Editing a nanobody against a DUF4087 domain-containing protein

Our target was a DUF4087 domain-containing protein from Burkholderiaceae.

The target sequence: MKNITIATALLSALLATTTSAHAETRCGWLQNGGTHGLDLFDRDGDWQIIGNNTAGNDAPPGFDQHMPATDEGRSCGCLTVDTNKATHRITRIYKGKLIPIQKCQADPSLKQWN

The starting nanobody, numbered sequentially along its chain: QVQLAETGGGLVQPGGARTLSCAASESVGSMLRIGWYRQAPGKPRELVAEIGKAGGINYGDSLKGRFTISRDNAANTVNLQMNNLAPEDTALYYCNAIVLRDPVIYDYWGQGTQVTVSS

The two are predicted to dock like this:
């Protein structure tokens, strides 16, 4: 005889909100602020890669292998990443490349950053 | 340039609650990041909480979910609700803002407000 116990794991299970971990390609401004961190600015806002004054200790997995080198200031690039939408952070980098700066300059979805 | 003014500090009993407020002289919604750091005597300054322009929220690792940050664009403030305060939360609490003035990033600090947890 099967005992079907419907566990009423009510709202507690709903509080375990999941962040989607699907790899996605995001293109936009790579803002290298030196000690003030490293961000990707795209149509959806600022995505934090390296936080302010962390000395890079919060670099996500894949950073050393896949993040293109940047100077302080602005570069244009595409990254294939995982994100956490609640923190607006990049949580893993699978691929990255710099692209000509004109691509970001001409992109109307980046208007808020001009 | 950007002025940040903290209020809400003071003496608090263990287990108590307190809300800190940071008023800014420029729009808090336009800042790349704005939030709170703290420094206890003899310790390095540590992140408490911050909000990014897109609304992403980061908390420091040591807070155990007891603190909540919010941004009020109408009042032009960033608020830190602190619950279940303990002696280890005794610190000088600073408002910090990171402002992008393309291509340069600037950071601004308030003077800090003292929170002291004692009976």
């Amino acid at each position: 005889m099967k005992n079907i116990t419907i566990a009423t794991a009510l709202l507690s299970a709903l509080l375990a909100t999941t962040t989607s971990a699907h790899a996605e390609t995001r293109c936009g401004w790579l803002q290298n602020g030196g000690t003030h961190g490293l961000d990707l600015f795209d149509r959806d806002g600022d995505w934090q890669i390296i936080g302010n004054n962390t000395a890079g200790n919060d670099a996500p997995p894949g950073f050393d292998q896949h993040m293109p080198a940047t100077d302080e200031g602005r570069s244009c690039g595409c990254l294939t990443v995982d994100t956490n939408k609640a923190t607006h952070r990049i949580t893993r980098i699978y691929k990255g490349k710099l692209i000509p700066i004109q691509k970001c300059q001409a992109d109307p979805s980046l208007k808020q950053w001009n | 340039q950007v002025q940040l003014a903290e209020t809400g500090g003071g003496l608090v009993q263990p287990g108590g609650a307190r809300t800190l407020s940071c008023a800014a002289s420029e729009s808090v919604g336009s800042m790349l990041r704005i939030g709170w750091y703290r420094q206890a005597p003899g310790k390095p300054r540590e992140l408490v909480a911050e909000i990014g322009k897109a609304g992403g929220i980061n908390y420091g690792d040591s807070l155990k979910g007891r603190f909540t940050i919010s941004r009020d664009n109408a009042a032009n403030t960033v608020n830190l609700q602190m619950n279940n305060l303990a002696p280890e939360d005794t610190a000088l609490y600073y408002c910090n803002a990171i402002v992008l003035r393309d291509p340069v990033i600037y950071d601004y600090w308030g003077q800090g407000t003292q929170v002291t947890v004692s009976s």

Every structure and outcome here came from a model's prediction, and none from an experiment.

We began with G56M, in the binder's CDR2. Given this edit, the variant was expected to fall far short of the starting design in binding the target. The glycine had only grazed target residues A86, T87 and H88, and with methionine in its place the model could not settle on a reliable complex. So we have no new contacts to read. Glycine takes up very little room and allows backbone angles that other residues resist, and either property may have mattered here.

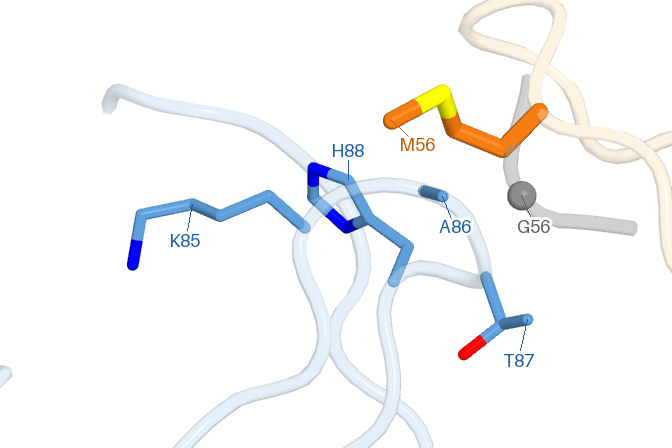
G56M beside target K85, A86, T87 and H88, with the old side chain in gray, the new one in orange and the target's residues in blue. Here and below, any dashes link polar atoms that lie close in one sampled model; the text goes by what most predictions agree on, which may be fewer bonds.

Next came L100W, in CDR3. The model said that it greatly weakened the interface with the target. Leucine had rested against the ring of target F41, a natural pairing of nonpolar groups, whereas the tryptophan variant could not be placed with any confidence. Tryptophan is hydrophobic too, but its broad, rigid ring may simply not have fitted. The starting design remained the running best.

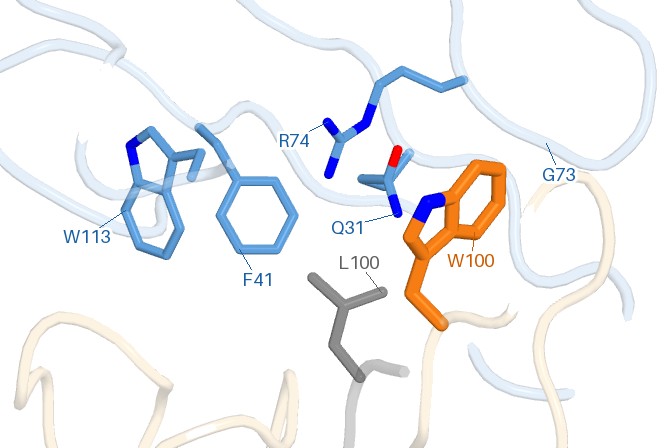
L100W with target Q31, F41, G73, R74 and W113.

Further along CDR3, the D107E edit boosted predicted affinity by a large margin. Aspartate had lain against target H36 and hydrogen-bonded to it. Glutamate gave up that bond but stayed against the histidine, and it formed hydrogen bonds to target N52 and N53. Elsewhere, binder N58 came to rest on target T87, and binder D102 on target R74. Notice that the charge did not change. The likely benefit was reach, with an extra methylene carrying the carboxylate out to the asparagine amides. D107E was carried forward.

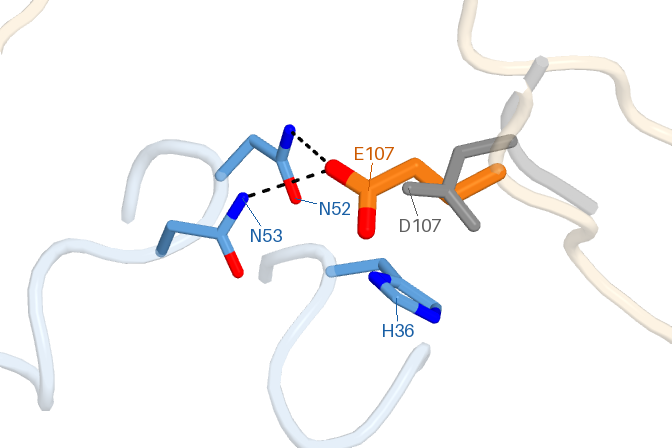
D107E with target H36, N52 and N53.

The A54M variant, edited in CDR2, was built from this new running best, and it was predicted to be the weaker binder. Alanine had sat against target H88 while its backbone hydrogen-bonded to target D46. Methionine touched G45 as well as H88, but the backbone bond was gone. Binder I57 also lost its backbone pairing with target A86, and binder N58 left T87. New contacts did appear, among them a salt bridge from binder R33 to target D46, yet they evidently did not compensate. The longer side chain seems to have disturbed how CDR2 was seated.

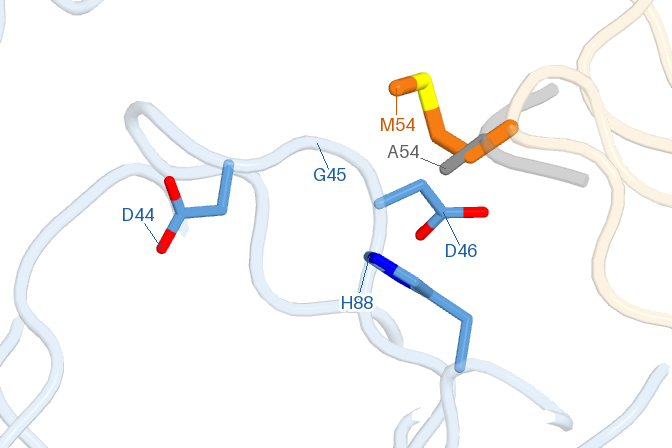
A54M with target D44, G45, D46 and H88.

Back in CDR3, given I105T, the variant was expected to surpass the running best. Isoleucine had leaned on target Q31 and H36. Threonine let go of Q31, stayed against H36 and added hydrogen bonding to it, including through the binder's backbone. Binder I98 also settled against H36, and the backbone of binder K53 bonded to target D46. Threonine is branched like isoleucine, but it is smaller and carries a hydroxyl, which plausibly made it a better partner for a polar histidine. I105T joined D107E in the running best.

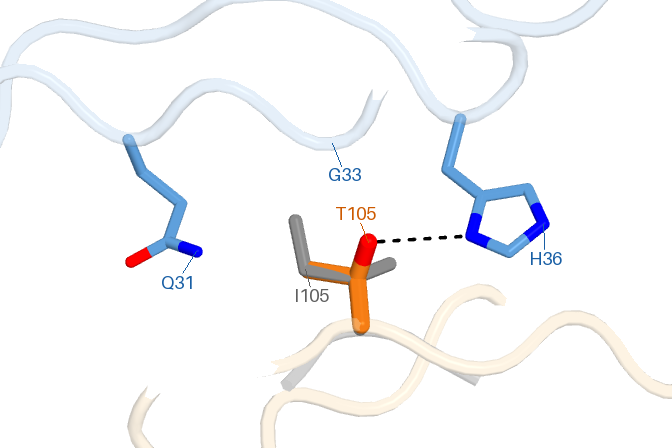
I105T with target Q31, G33 and H36.

A54M then came up again, now with T105 in place, and the model said that it weakened the interface. Alanine was already touching both G45 and H88 in this background, so methionine found no new partner, and it gave up the backbone bond to target D46. Binder K53 lost its own bond to D46, while binder I57 and N58 lost theirs to the backbone of target A86 and T87. Seeing a similar disturbance in both backgrounds makes it more believable that this spot had little room for a long side chain.

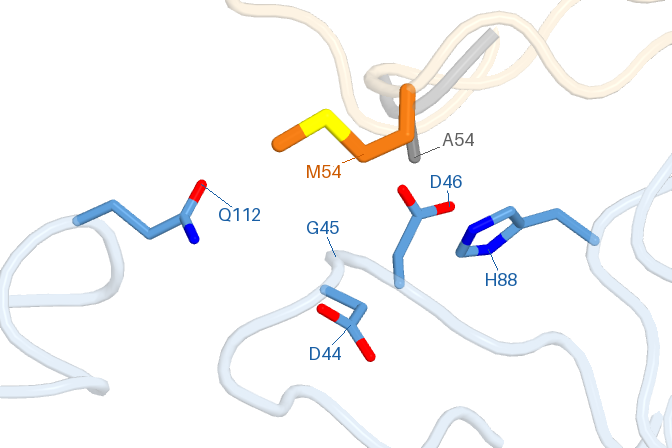
A54M in the T105 background, with target D44, G45, D46, H88 and Q112.

The V104G edit, in CDR3, compromised predicted affinity. Valine had hardly brushed target Q31, and glycine did the same, so we have to look at the neighbors. Binder D102 lost its packing and salt bridge with target R74, and binder P103 lost its backbone hydrogen bond to Q31. A new bond from the binder's framework Y37 to the backbone of target N52 did not make up for this. Valine restricts a backbone where glycine frees it, so its job may have been to hold the loop in shape.

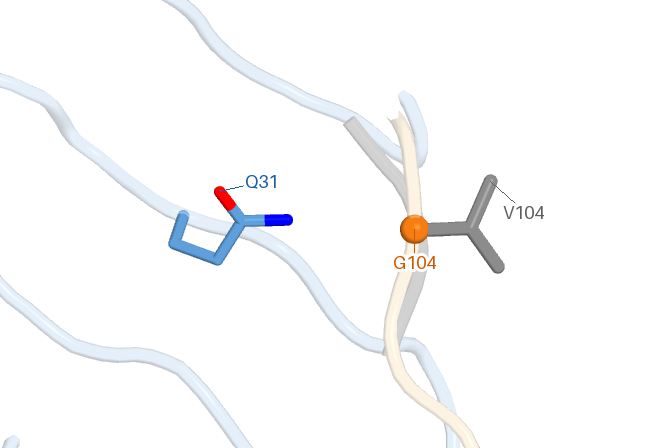
V104G with target Q31.

The D102N variant, in the same loop, was built from the running best and came out as the stronger binder in the prediction. Aspartate had formed a salt bridge with target R74 and lain against it. Asparagine kept the close contact and replaced the salt bridge with a hydrogen bond, while binder L100 lost a contact with target Q31. You might have expected that to hurt, and the contacts alone do not explain the gain. One possibility is that a neutral amide costs less to pull out of water than a carboxylate. D102N was kept, alongside D107E and I105T.

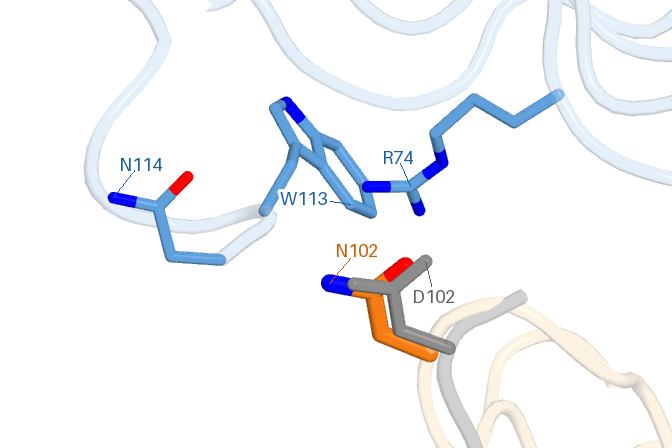
D102N with target R74, W113 and N114.

Given A54R, the variant was expected to fall well short of the running best. Arginine preserved alanine's backbone bond to target D46, lay along D44 and G45, and hydrogen-bonded to Q112, but it no longer touched H88. Binder N58 came away from target T87, and the bond to target N52 passed from binder Y37 to binder E107. A positive side chain looks attractive near aspartates, yet it formed no salt bridge. As with methionine, the extra bulk probably cost more than its contacts returned.

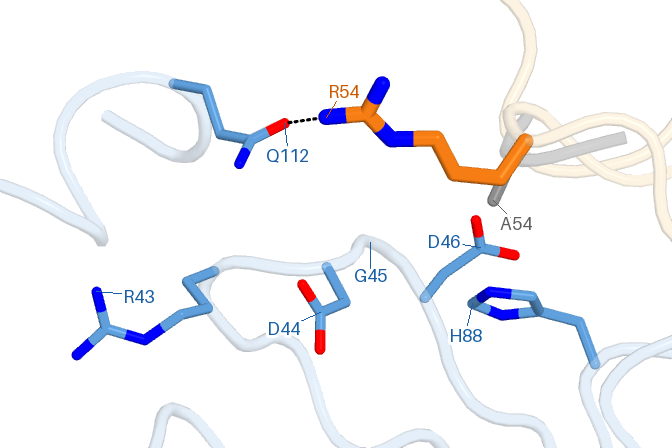
A54R with target R43, D44, G45, D46, H88 and Q112.

We then moved to CDR1 with L32Y, which, the model said, severely weakened the interface. Leucine had nestled against target F41 and D46, and with tyrosine there was no trustworthy arrangement of the complex to inspect. Recall that binder L100 also lay on F41 and also fared badly as an aromatic. A reasonable inference is that the space around this phenylalanine suited compact aliphatic side chains better than large rings.

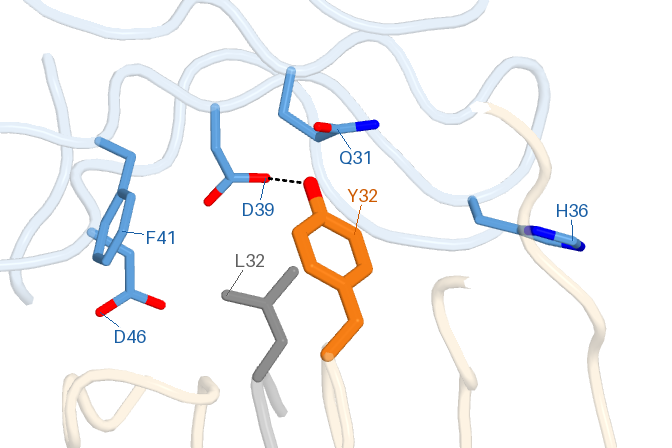
L32Y with target Q31, H36, D39, F41 and D46.

The K53F edit, in CDR2, lowered predicted affinity. Lysine had lain against target W113, and phenylalanine did too, so the contacts offer no clear explanation. Lysine can lay its flexible carbon chain along a tryptophan, and its positive charge can be attracted to the ring or to nearby acids such as target D46. Phenylalanine may have forfeited those advantages. Lysine stayed.

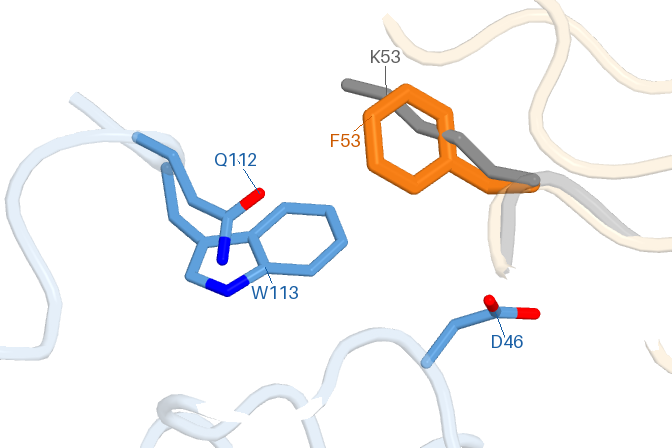
K53F with target D46, Q112 and W113.

The G56L variant was built from the same running best and was predicted to be much the weaker binder. Where glycine had skimmed target A86, T87 and H88, leucine pressed against Q48 and T87. But look at the rest of CDR2. Binder E50 lost its hydrogen bond to target Q48, binder K53 left W113, and binder A54 lost its backbone bond to D46. The added side chain appears to have pushed the loop out of position, which would also fit the earlier result with methionine.

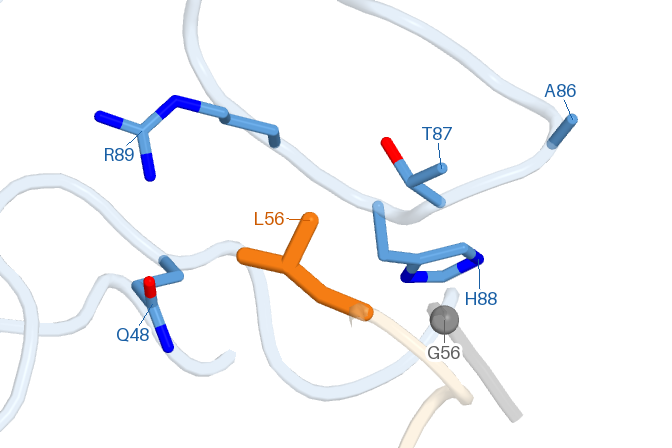
G56L with target Q48, A86, T87, H88 and R89.

Next door, given G55E, the variant was expected to roughly equal the running best. Glycine had only a glancing contact with target A86, and glutamate had no more than that. Presumably the new side chain pointed toward solvent, where it neither helped nor interfered. So adjacent glycines can differ a great deal in what they tolerate. The edit was not carried forward.

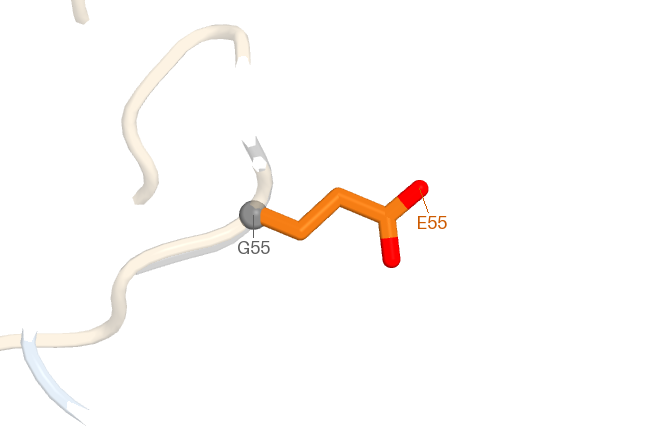
G55E, with no target residue near enough to be drawn.

For N58D, also in CDR2, the model said the interface became far weaker. Asparagine had hydrogen-bonded to the backbone of target T87 and rested against T87 and R89. Aspartate exchanged all of that for a salt bridge with R89. Further away, binder T105 lost its packing against target H36, and binder E107 replaced Y37 in bonding to target N52. An amide can donate a hydrogen bond to a backbone carbonyl and a carboxylate cannot, which may be why the charge pair was a poor trade.

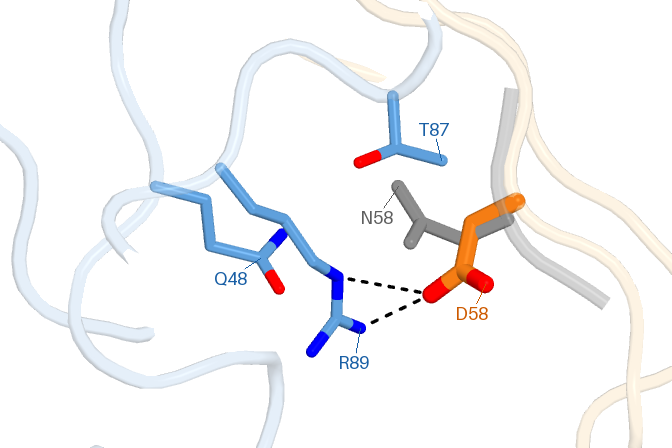
N58D with target Q48, T87 and R89.

The G56Y edit sharply reduced predicted affinity. Tyrosine turned glycine's faint contact with target H88 into a real one, and binder R33 gained a salt bridge to target D46. However, the losses matched those seen with leucine: binder E50 parted from Q48, K53 from W113, and the A54 backbone from D46. Methionine, leucine and tyrosine differ in shape and chemistry, so their shared result suggests that the loop needed glycine's small size or its backbone freedom.

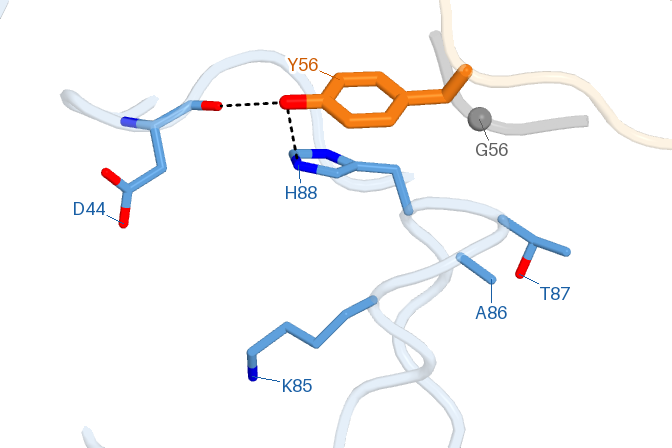
G56Y with target D44, K85, A86, T87 and H88.

The A54K variant was built from the running best, and toward the target it was modelled as the weaker binder. Lysine retained both alanine's backbone bond to target D46 and its contact with H88, and it added contact with D44 and G45. The contacts therefore do not account for the decline. What lysine shared with methionine and arginine was length and flexibility, and confining such a chain in a tight spot may have carried a cost.

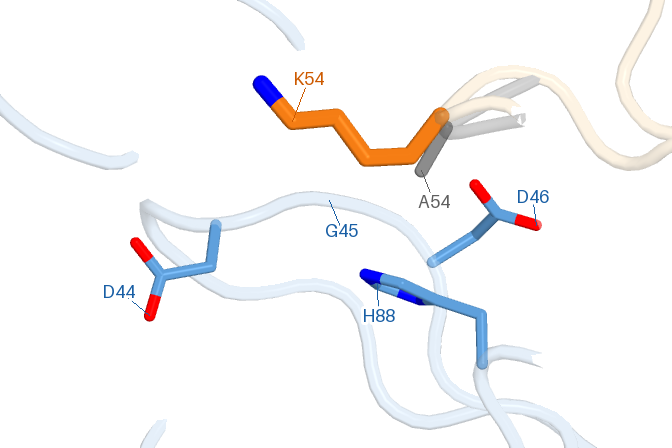
A54K with target D44, G45, D46 and H88.

That left the design carrying D107E, I105T and D102N, all in CDR3, as the overall best. It was predicted to bind far better than the starting nanobody, and its interface was modelled with confidence.

The final sequence: QVQLAETGGGLVQPGGARTLSCAASESVGSMLRIGWYRQAPGKPRELVAEIGKAGGINYGDSLKGRFTISRDNAANTVNLQMNNLAPEDTALYYCNAIVLRNPVTYEYWGQGTQVTVSS

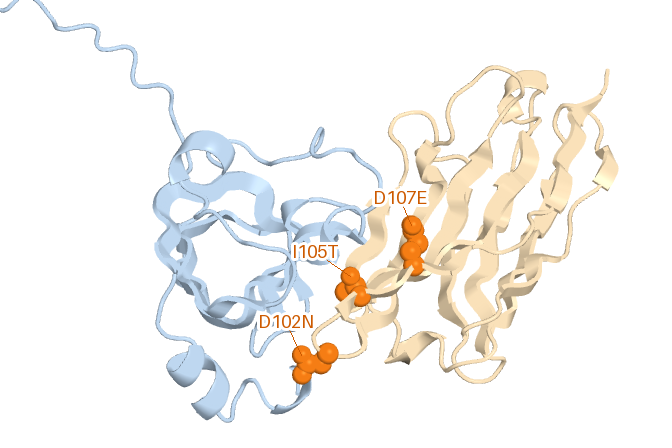
The whole final complex, with the target in pale blue, the binder in pale orange and the side chains that differ from the start as orange spheres.

So what does this target want from a binder? Around its H36, N52 and N53, the predictions favor polar groups with the right reach: a small hydroxyl side chain at binder 105 and glutamate at 107. Binder R33, Y37, N96 and I98 supported that patch, and R33 also formed a salt bridge with target D39, although none of these was varied. Facing target R74, and facing T87 and R89, the predictions favor asparagine over aspartate at binder 102 and 58, even though aspartate offered a salt bridge in each place. Against target F41 they favor the leucines at 32 and 100, and against W113 the lysine at 53.

The predictions also favor keeping the loops in shape. That means alanine at binder 54 and glycine at 56, so that CDR2 can hold its bonds to target D46, Q48, A86 and T87, and valine at 104, so that CDR3 can meet Q31 and R74. Position 55 tolerated glutamate without benefit. What they argue against is large rings beside F41, long or bulky side chains at 54 and 56, glycine at 104, and any new contact that comes at the price of the hydrogen bonds seating a loop.